# Reading the interface of an ester cyclase minibinder

The target is a predicted ester cyclase from Thermomonosporaceae, and the sequence here may be just one domain of it. The binding site combines two helical patches with neighbouring loops.

Target sequence: MTDKDLARTNKEILRRYYARASGRRDDAADDRLAEFFHEDVELPANTLPHGRQGLEGLREHNRYMRTVLAGGPPTVEAMIAEGDKVAVRLTLRGRVIGELMGLRPSDKEFEIEEHMIFTFRNGKVSRVDRVADRYALVEQVGQGSISIG

Starting binder, a helical design of 64 residues: SIEALVELVRRRHGITDPRDLEVARYALEQPEAQIALRGASDEEKVAMAARNVERWRRFLARQQ

Predicted starting complex, target first:
């Protein structure tokens, strides 16, 4: 398989992944992650420490994030594939509903960019890298330095 | 420094489990925490870290 064939195939797999979610992510959607991700998938460095590893760690991360953020599915703005990697630019919309590090629950809605790089092995994701615009997040929900009095 | 704040988490909130202290360190290191708590006192930063340890503990307890 040529690099162009591989990139096209991996891109199509991710299109299916993002298309399957119609709205709210939940435990049932997480149970189906094995269709797209290896059991030993390598998670980003900013995943909470001492969680489970691999795909179960991704499920755990998703469950935890649902306790602190509310929002709909991401909007896929762009998807570019080369070699064994697919880069995706997302728009995330939501609201902080639980304390997340220094952010407290807020009625303000956020709209921020997130960039993902998915590395594939044999038709499934073996590594996820992600960066979200955390400055924009803090700025939009109004969580400045004044948190006590 | 982060290490000084983690020591304060240990001393002030009685959090001694090394795994919990790693959660505290993680929380203090995140960009959103550093941005949101810019200018906050060490006591405020330490309290935030302790709350995140407690949220993580509660979350793990619910996972079975």
């Amino acid at each position: 398989m040529t690099d162009k064939d591989l990139a096209r195939t991996n891109k199509e797999i991710l299109r299916r992944y993002y298309a399957r979610a119609s709205g709210r992510r939940d435990d049932a959607a997480d149970d189906r992650l094995a269709e797209f991700f290896h059991e030993d998938v390598e998670l980003p460095a900013n995943t909470l420490p001492h969680g489970r590893q691999g795909l179960e760690g991704l499920r755990e991360h998703n469950r935890y994030m649902r306790t602190v953020l509310a929002g709909g599915p991401p909007t896929v703005e762009a998807m570019i594939a080369e070699g064994d990697k697919v880069a995706v630019r997302l728009t995330l919309r939501g609201r902080v509903i639980g304390e997340l590090m220094g952010l407290r629950p807020s009625d303000k809605e956020f709209e921020i960019e997130e960039h993902m790089i998915f590395t594939f092995r044999n038709g499934k994701v073996s590594r996820v890298d992600r960066v979200a615009d955390r400055y924009a997040l803090v700025e939009q929900v109004g969580q400045g330095s004044i948190s006590i009095g | 420094s982060i290490e000084a704040l983690v020591e304060l988490v240990r001393r002030r909130h009685g959090i001694t489990d090394p795994r919990d202290l790693e959660v505290a360190r993680y929380a203090l290191e995140q960009p959103e925490a550093q941005i949101a708590l810019r200018g906050a006192s060490d006591e405020e930063k330490v309290a935030m870290a302790a709350r995140n340890v407690e949220r993580w503990r509660r979350f793990l307890a619910r996972q079975q």

The site includes the target's loops around P49 and M101, its helix carrying E60, R63 and Y64, and another carrying R134, Y135 and V138. All structures and effects on binding are plausible estimates from a prediction model, not measurements. Each candidate mutates the best binder so far, called the parent sequence, and is compared with it.

## 1. P31M and F59H

What happens when P31M and F59H are introduced together?

The candidate is a far poorer predicted binder, with no reliable docked arrangement, and is dropped. In the parent sequence, the binder's P31 rests against target R134, while F59 in helix 4 lies on target E60, R63 and Y64. A smaller, more polar histidine may cover that surface less well, but losing the rigid proline could also matter.

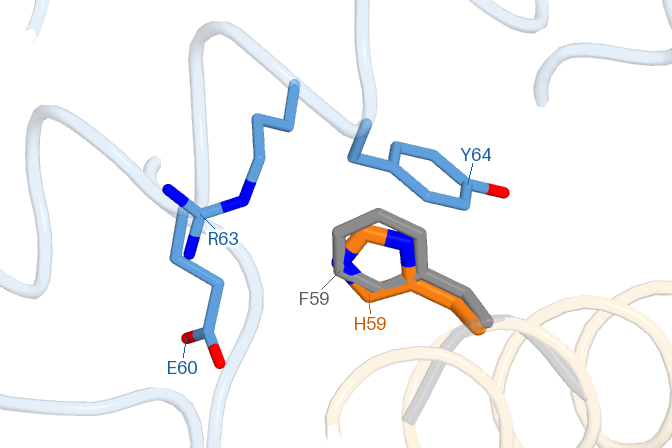
F59H is laid onto the parent's pose near target E60, R63 and Y64, with the old side chain gray, the new one orange and target residues blue. These views use one predicted model apiece and draw its polar contacts as dashes; the discussion ignores those that don't recur across predictions.

## 2. E44Y

How does E44Y, in helix 4, affect the design?

It ranks worse and is not kept. The glutamate has no lasting target contact, whereas tyrosine reaches target S147 and I148. Elsewhere, binder M48 gains target G102, but binder Q30 loses its hydrogen bond to target R134 and binder N52 stops packing against target M101. The new contacts apparently fail to repay those losses.

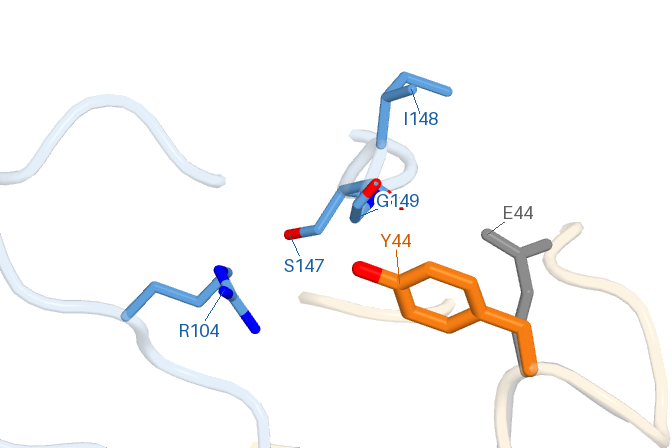
E44Y is shown with target R104, S147, I148 and G149.

## 3. E32A, G39I and F59I

What follows from combining E32A, G39I and F59I?

This candidate ranks far worse, and its placement is uncertain. Alanine cannot make binder E32's salt bridge to target R134, and isoleucine lacks the ring that F59 lays against the target helix. G39 has no stable target contact but may give its loop useful flexibility. Any of these losses could be responsible.

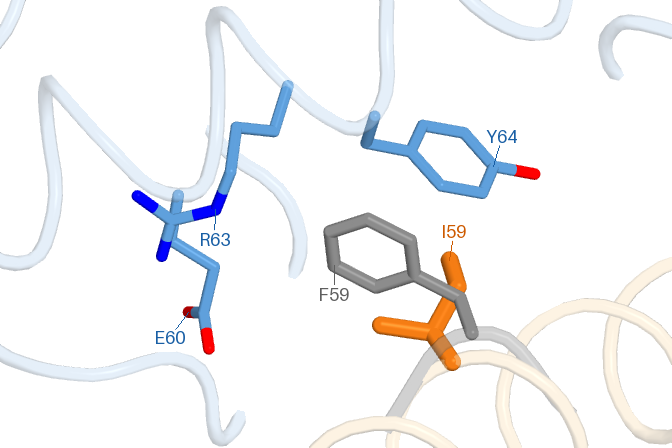
F59I is laid onto the parent's pose beside target E60, R63 and Y64.

## 4. I35V, E44V and F59M

How does the design fare with I35V, E44V and F59M?

The result is a far poorer predicted binder. Binder V35 still meets target Y135 and V138, and position 44 stays out of contact. Binder M59 keeps target R63 and Y64 but loses E60. Smaller or more flexible side chains may fit less snugly, though the mutations' effects cannot be separated.

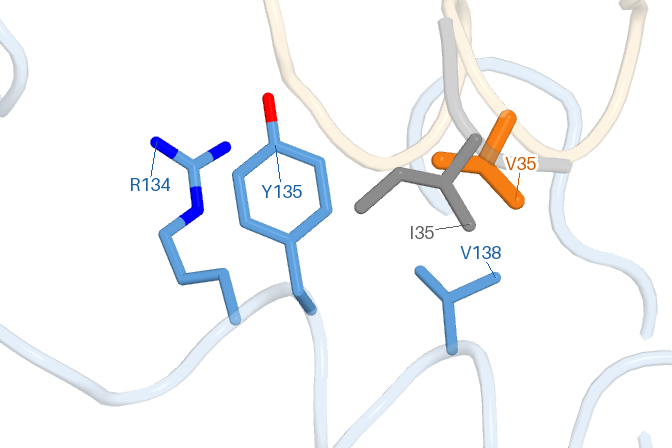
I35V appears beside target R134, Y135 and V138.

## 5. E44R

What does E44R do?

It ranks far worse. The arginine only grazes target S147 and S145, and binder Q30 again loses its hydrogen bond to target R134. Every replacement tried at position 44 removes a negative charge, which may matter even without direct contact. The contacts alone do not explain so large a drop.

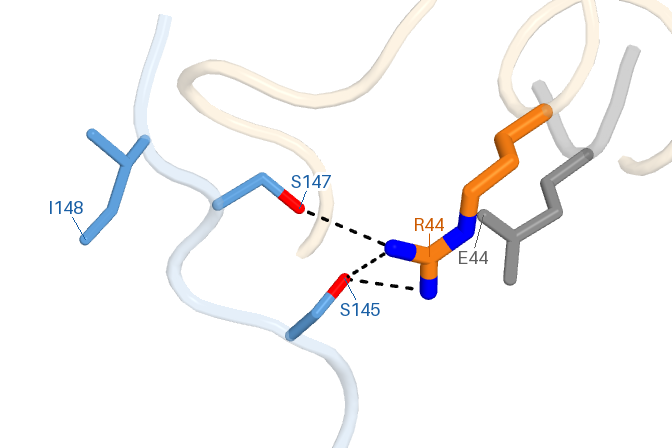
E44R is drawn with target S145, S147 and I148.

## 6. R38D

What is the effect of R38D, in a binder loop?

The candidate is a better predicted binder and becomes the parent sequence. Arginine brushes target S145, while aspartate makes no lasting contact. Nearby, binder A36 leaves target G102, and binder A33 settles against target M101 with a backbone-to-backbone hydrogen bond. The benefit may be indirect, through the seating of helix 3 or the change in charge.

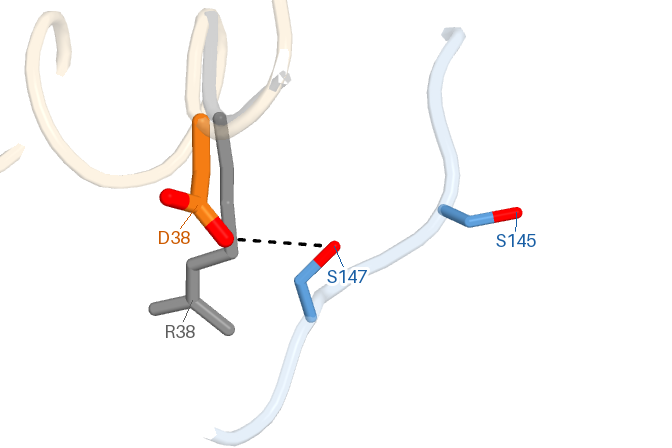
R38D is shown near target S145 and S147.

## 7. R19N, Y26L and F59M

Where do R19N, Y26L and F59M leave the design?

It ranks far worse, with no dependable pose. In the parent sequence, binder R19 touches target H50, and binder Y26 spans target N46, L48, P49 and M101 while hydrogen bonding to the N46 backbone. Leucine has neither the ring nor the hydroxyl for that role. With binder F59 also replaced, the cause remains unassigned.

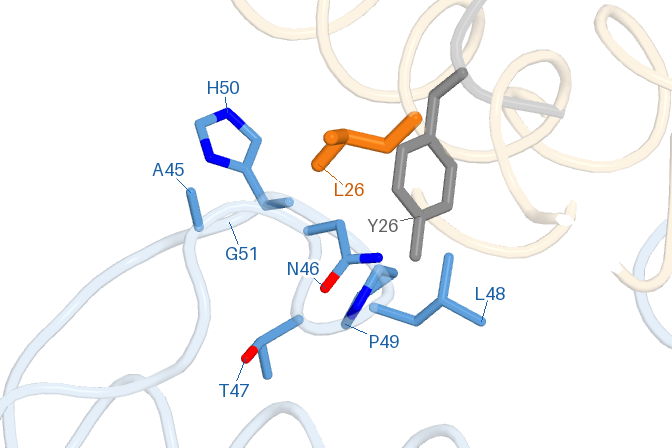
Y26L is shown along target residues A45 through G51.

## 8. E32K

How does the binder respond to E32K, in helix 3?

It becomes a far poorer predicted binder that the model cannot place with confidence. Binder E32 lies against target L103 and forms a salt bridge with target R134. Lysine would put a positive charge beside that arginine. As a lone mutation, this is good evidence that the position suits an acidic residue.

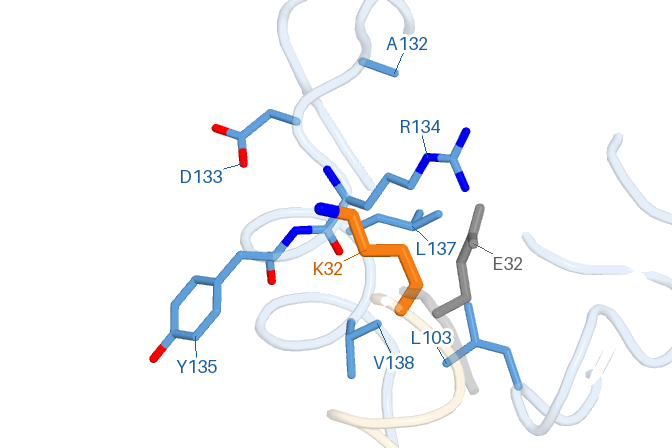
E32K is laid onto the parent's pose among target residues including L103, R134 and Y135.

## 9. A33V

What comes of A33V, also in helix 3?

This candidate ranks worse and is set aside. Valine still touches target M101, and binder A36 gains target V138, but the backbone hydrogen bond to M101 disappears. A branched side chain may hinder close approach, and valine also suits helices less well than alanine.

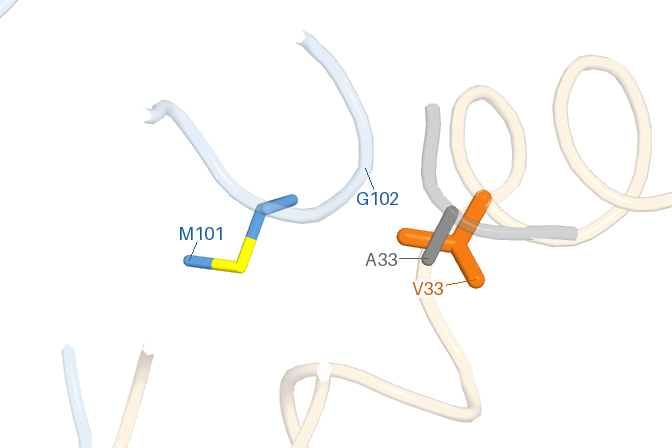
A33V appears with target M101 and G102.

## 10. R19Y, N52F and Q63E

What do R19Y, N52F and Q63E do together?

They yield a better predicted binder, and all are carried forward. Binder Y19 stays against target H50, without arginine's hydrogen bond. Where binder N52 touches only target M101, phenylalanine also reaches P49 and Y64, a largely nonpolar patch suited to a ring. Binder E63 turns a hydrogen bond with target R63 into a salt bridge, despite the like charge of target E60 nearby. This candidate alone cannot divide the credit.

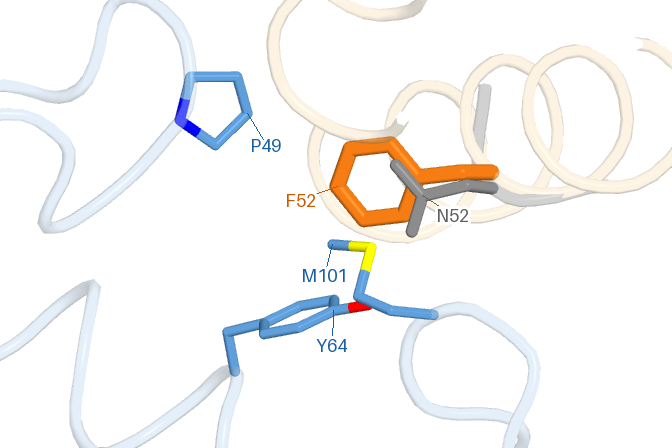
N52F is shown with target P49, Y64 and M101.

## 11. E22S and A33V

How does E22S perform alongside A33V?

The pair ranks far worse, so the parent sequence stands. Binder E22 rests on target H50, but the shorter serine makes no consistent contact here. Binder V33 still touches target M101. Valine's earlier result makes it a suspect, although serine may add to the loss.

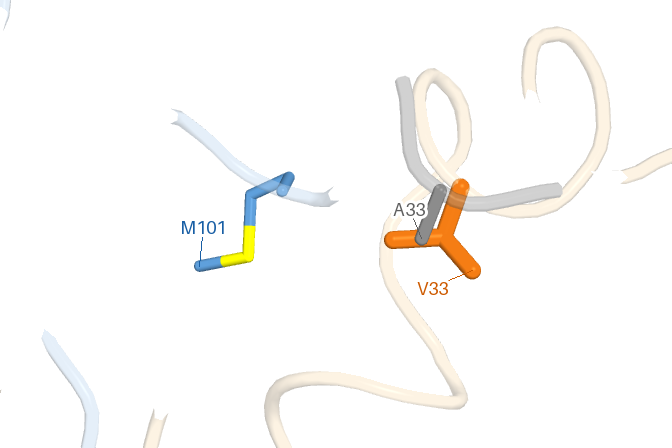
A33V is drawn beside target M101.

## 12. I35R, F52R and F59R

What happens with I35R, F52R and F59R?

Predicted binding is far poorer, and no convincing pose emerges. The binder's I35, F52 and F59 are all hydrophobic residues lying against the target. Arginines would bring charge onto those surfaces, with position 35 close to target R134 and position 59 close to target R63. Lost packing and repulsion are both plausible causes.

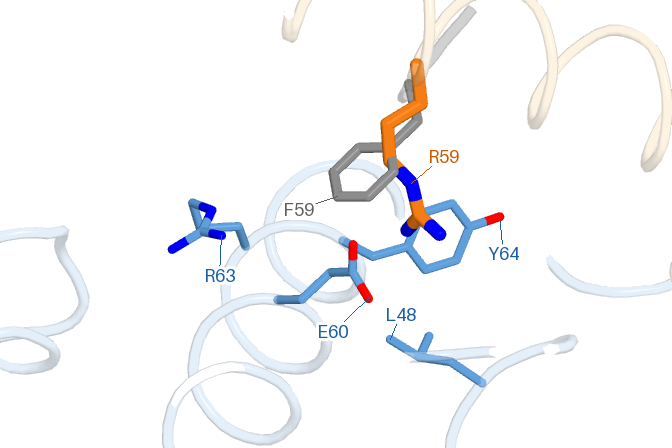
F59R is laid onto the parent's pose near target L48, E60, R63 and Y64.

## 13. E22S and L60R

How does E22S perform alongside L60R?

This pair ranks better and becomes the parent sequence. Binder S22 now hydrogen bonds to target H50. Binder R60, like the leucine it replaces, only skims target E60, though their opposite charges may help. Either mutation could supply the gain, and the contrast with candidate 11 shows that serine's outcome depends on its companions.

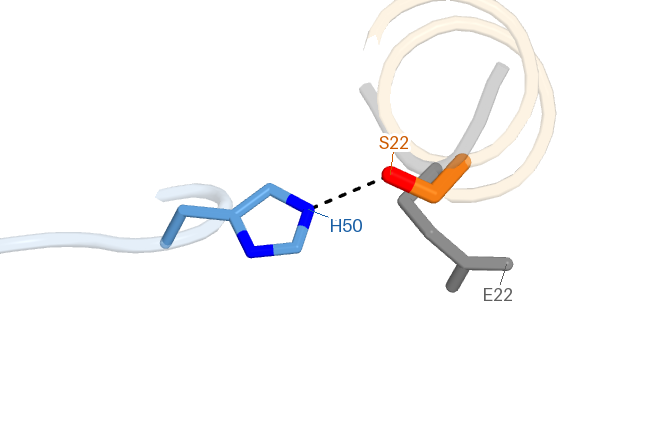
E22S is shown next to target H50.

## 14. E63S

What does E63S change, near the binder's C terminus?

The candidate is a poorer predicted binder and is discarded. Serine hardly reaches target R63, so the salt bridge there is lost. Binder R60 gains a salt bridge to target E60, but evidently does not compensate. Glutamate's reach and charge seem worth its proximity to target E60.

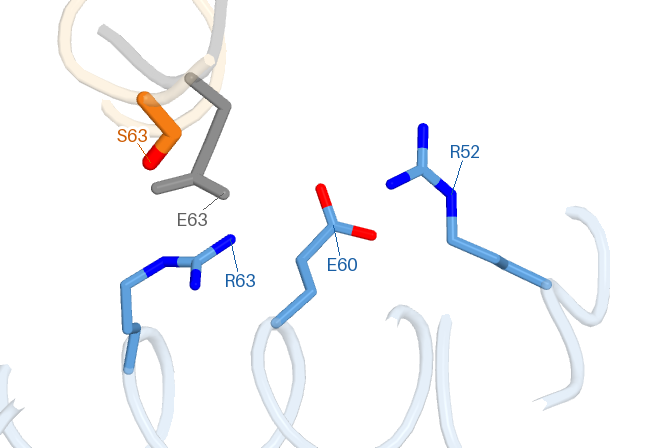
E63S appears with target R52, E60 and R63.

## 15. A33L, R55K and F59Q

How do A33L, R55K and F59Q affect the ranking?

The design ranks far worse, and its docking is unresolved. Leucine adds bulk where binder A33 meets target M101, lysine alters the binder side chain resting on target Y64, and glutamine replaces F59's ring with a polar group. Every candidate lacking F59 has fared badly, but each carries other mutations too.

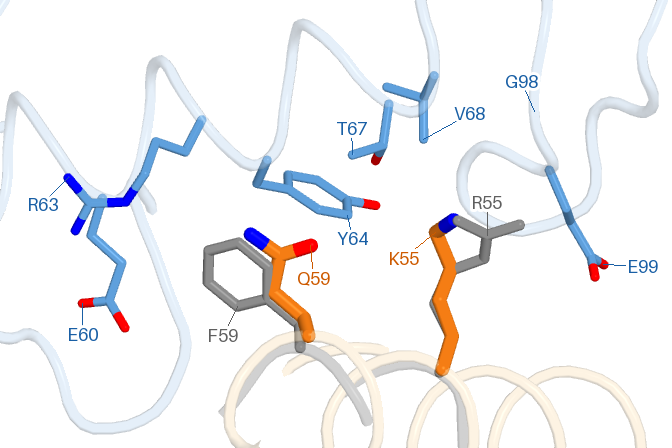
R55K and F59Q are shown among target residues including E60, R63, Y64 and E99.

## 16. M48F and F52Y

What results from M48F and F52Y, both in helix 4?

The candidate is a far poorer predicted binder. Binder F48 keeps target M101 and adds G102, but binder Y52 loses target P49, and binder Y26 loses target M101. The extra ring or the hydroxyl may crowd this shared surface and displace neighbouring side chains.

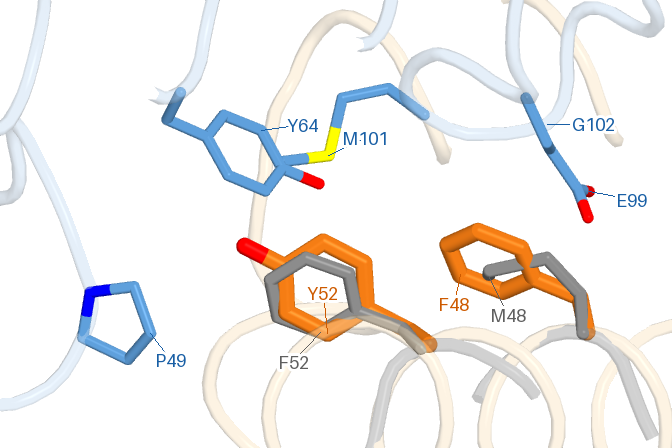
M48F and F52Y are drawn with target P49, Y64, E99, M101 and G102.

## 17. I35L

What difference does I35L make, in helix 3?

It ranks about the same, and the parent sequence is retained. Leucine keeps target Y135 and V138 while giving up R134 and I146. Binder A27 and A36 pick up target M101 and G102, respectively. The position appears to tolerate a different hydrophobic shape of the same size.

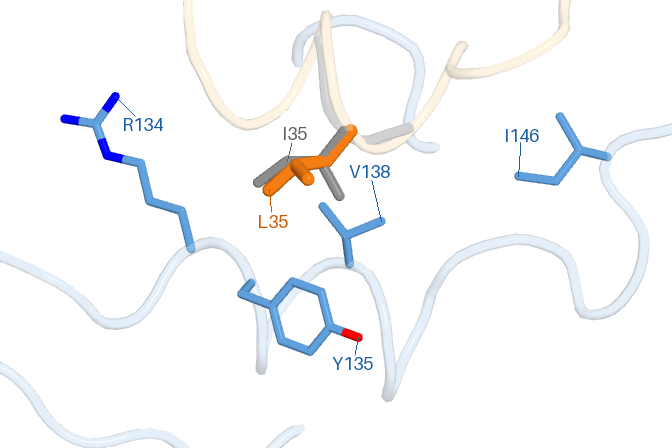
I35L is shown with target R134, Y135, V138 and I146.

## 18. F52N

What happens when F52N restores the starting residue?

The design ranks worse, so phenylalanine stays. Asparagine keeps target M101 but loses P49, and binder V23 and W56 lose P49 as well. New contacts with target H50 do not offset this. The lone reversion supports a contribution from N52F in candidate 10, probably through packing around P49.

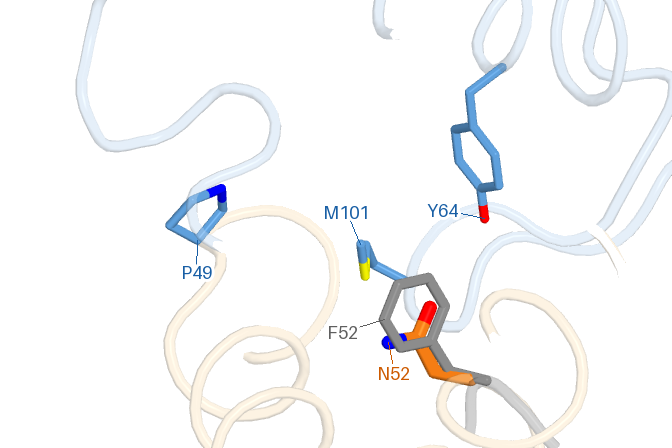
F52N appears beside target P49, Y64 and M101.

## The resulting design

Candidate 13 is the best overall. It carries R19Y, E22S, R38D, N52F, L60R and Q63E, and is a far better predicted binder than the start, with a confidently modelled interface.

Final sequence: SIEALVELVRRRHGITDPYDLSVARYALEQPEAQIALDGASDEEKVAMAARFVERWRRFRAREQ

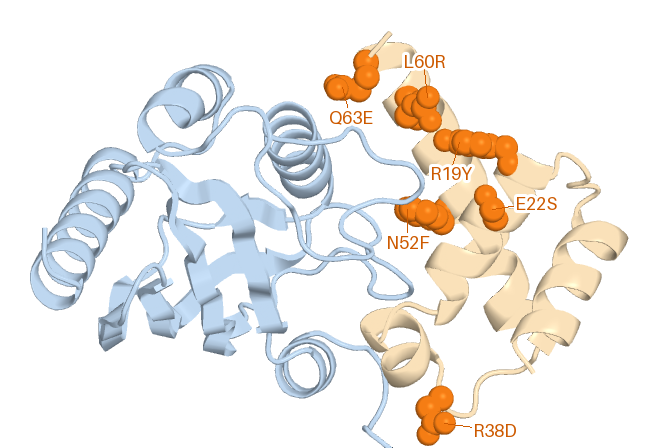
The final complex shows the target in pale blue and the binder in pale orange, with side chains that differ from the start as orange spheres.

## What this target wants

The predictions favor a hydrophobic centre around target L48, P49, Y64 and M101, covered by binder Y26, M48, F52 and W56, with binder F59 continuing along the target helix. Of these, only F52 is tested alone. Binder position 35 accepts isoleucine or leucine against target Y135 and V138, while position 33 prefers a small alanine beside target M101.

Around that centre, the predictions favor glutamates at binder positions 32 and 63, paired with target R134 and R63. Binder Y19 and S22 meet target H50, though their separate value is unknown. Acidic residues at binder positions 38 and 44 also rank better than the alternatives tried, despite making no lasting contact.

The modelled results argue against positive charge at binder positions 32, 38 and 44, added bulk at 33, and a small polar residue at 52 or 63. More tentatively, they discourage replacing binder F59 or crowding the surface around target M101.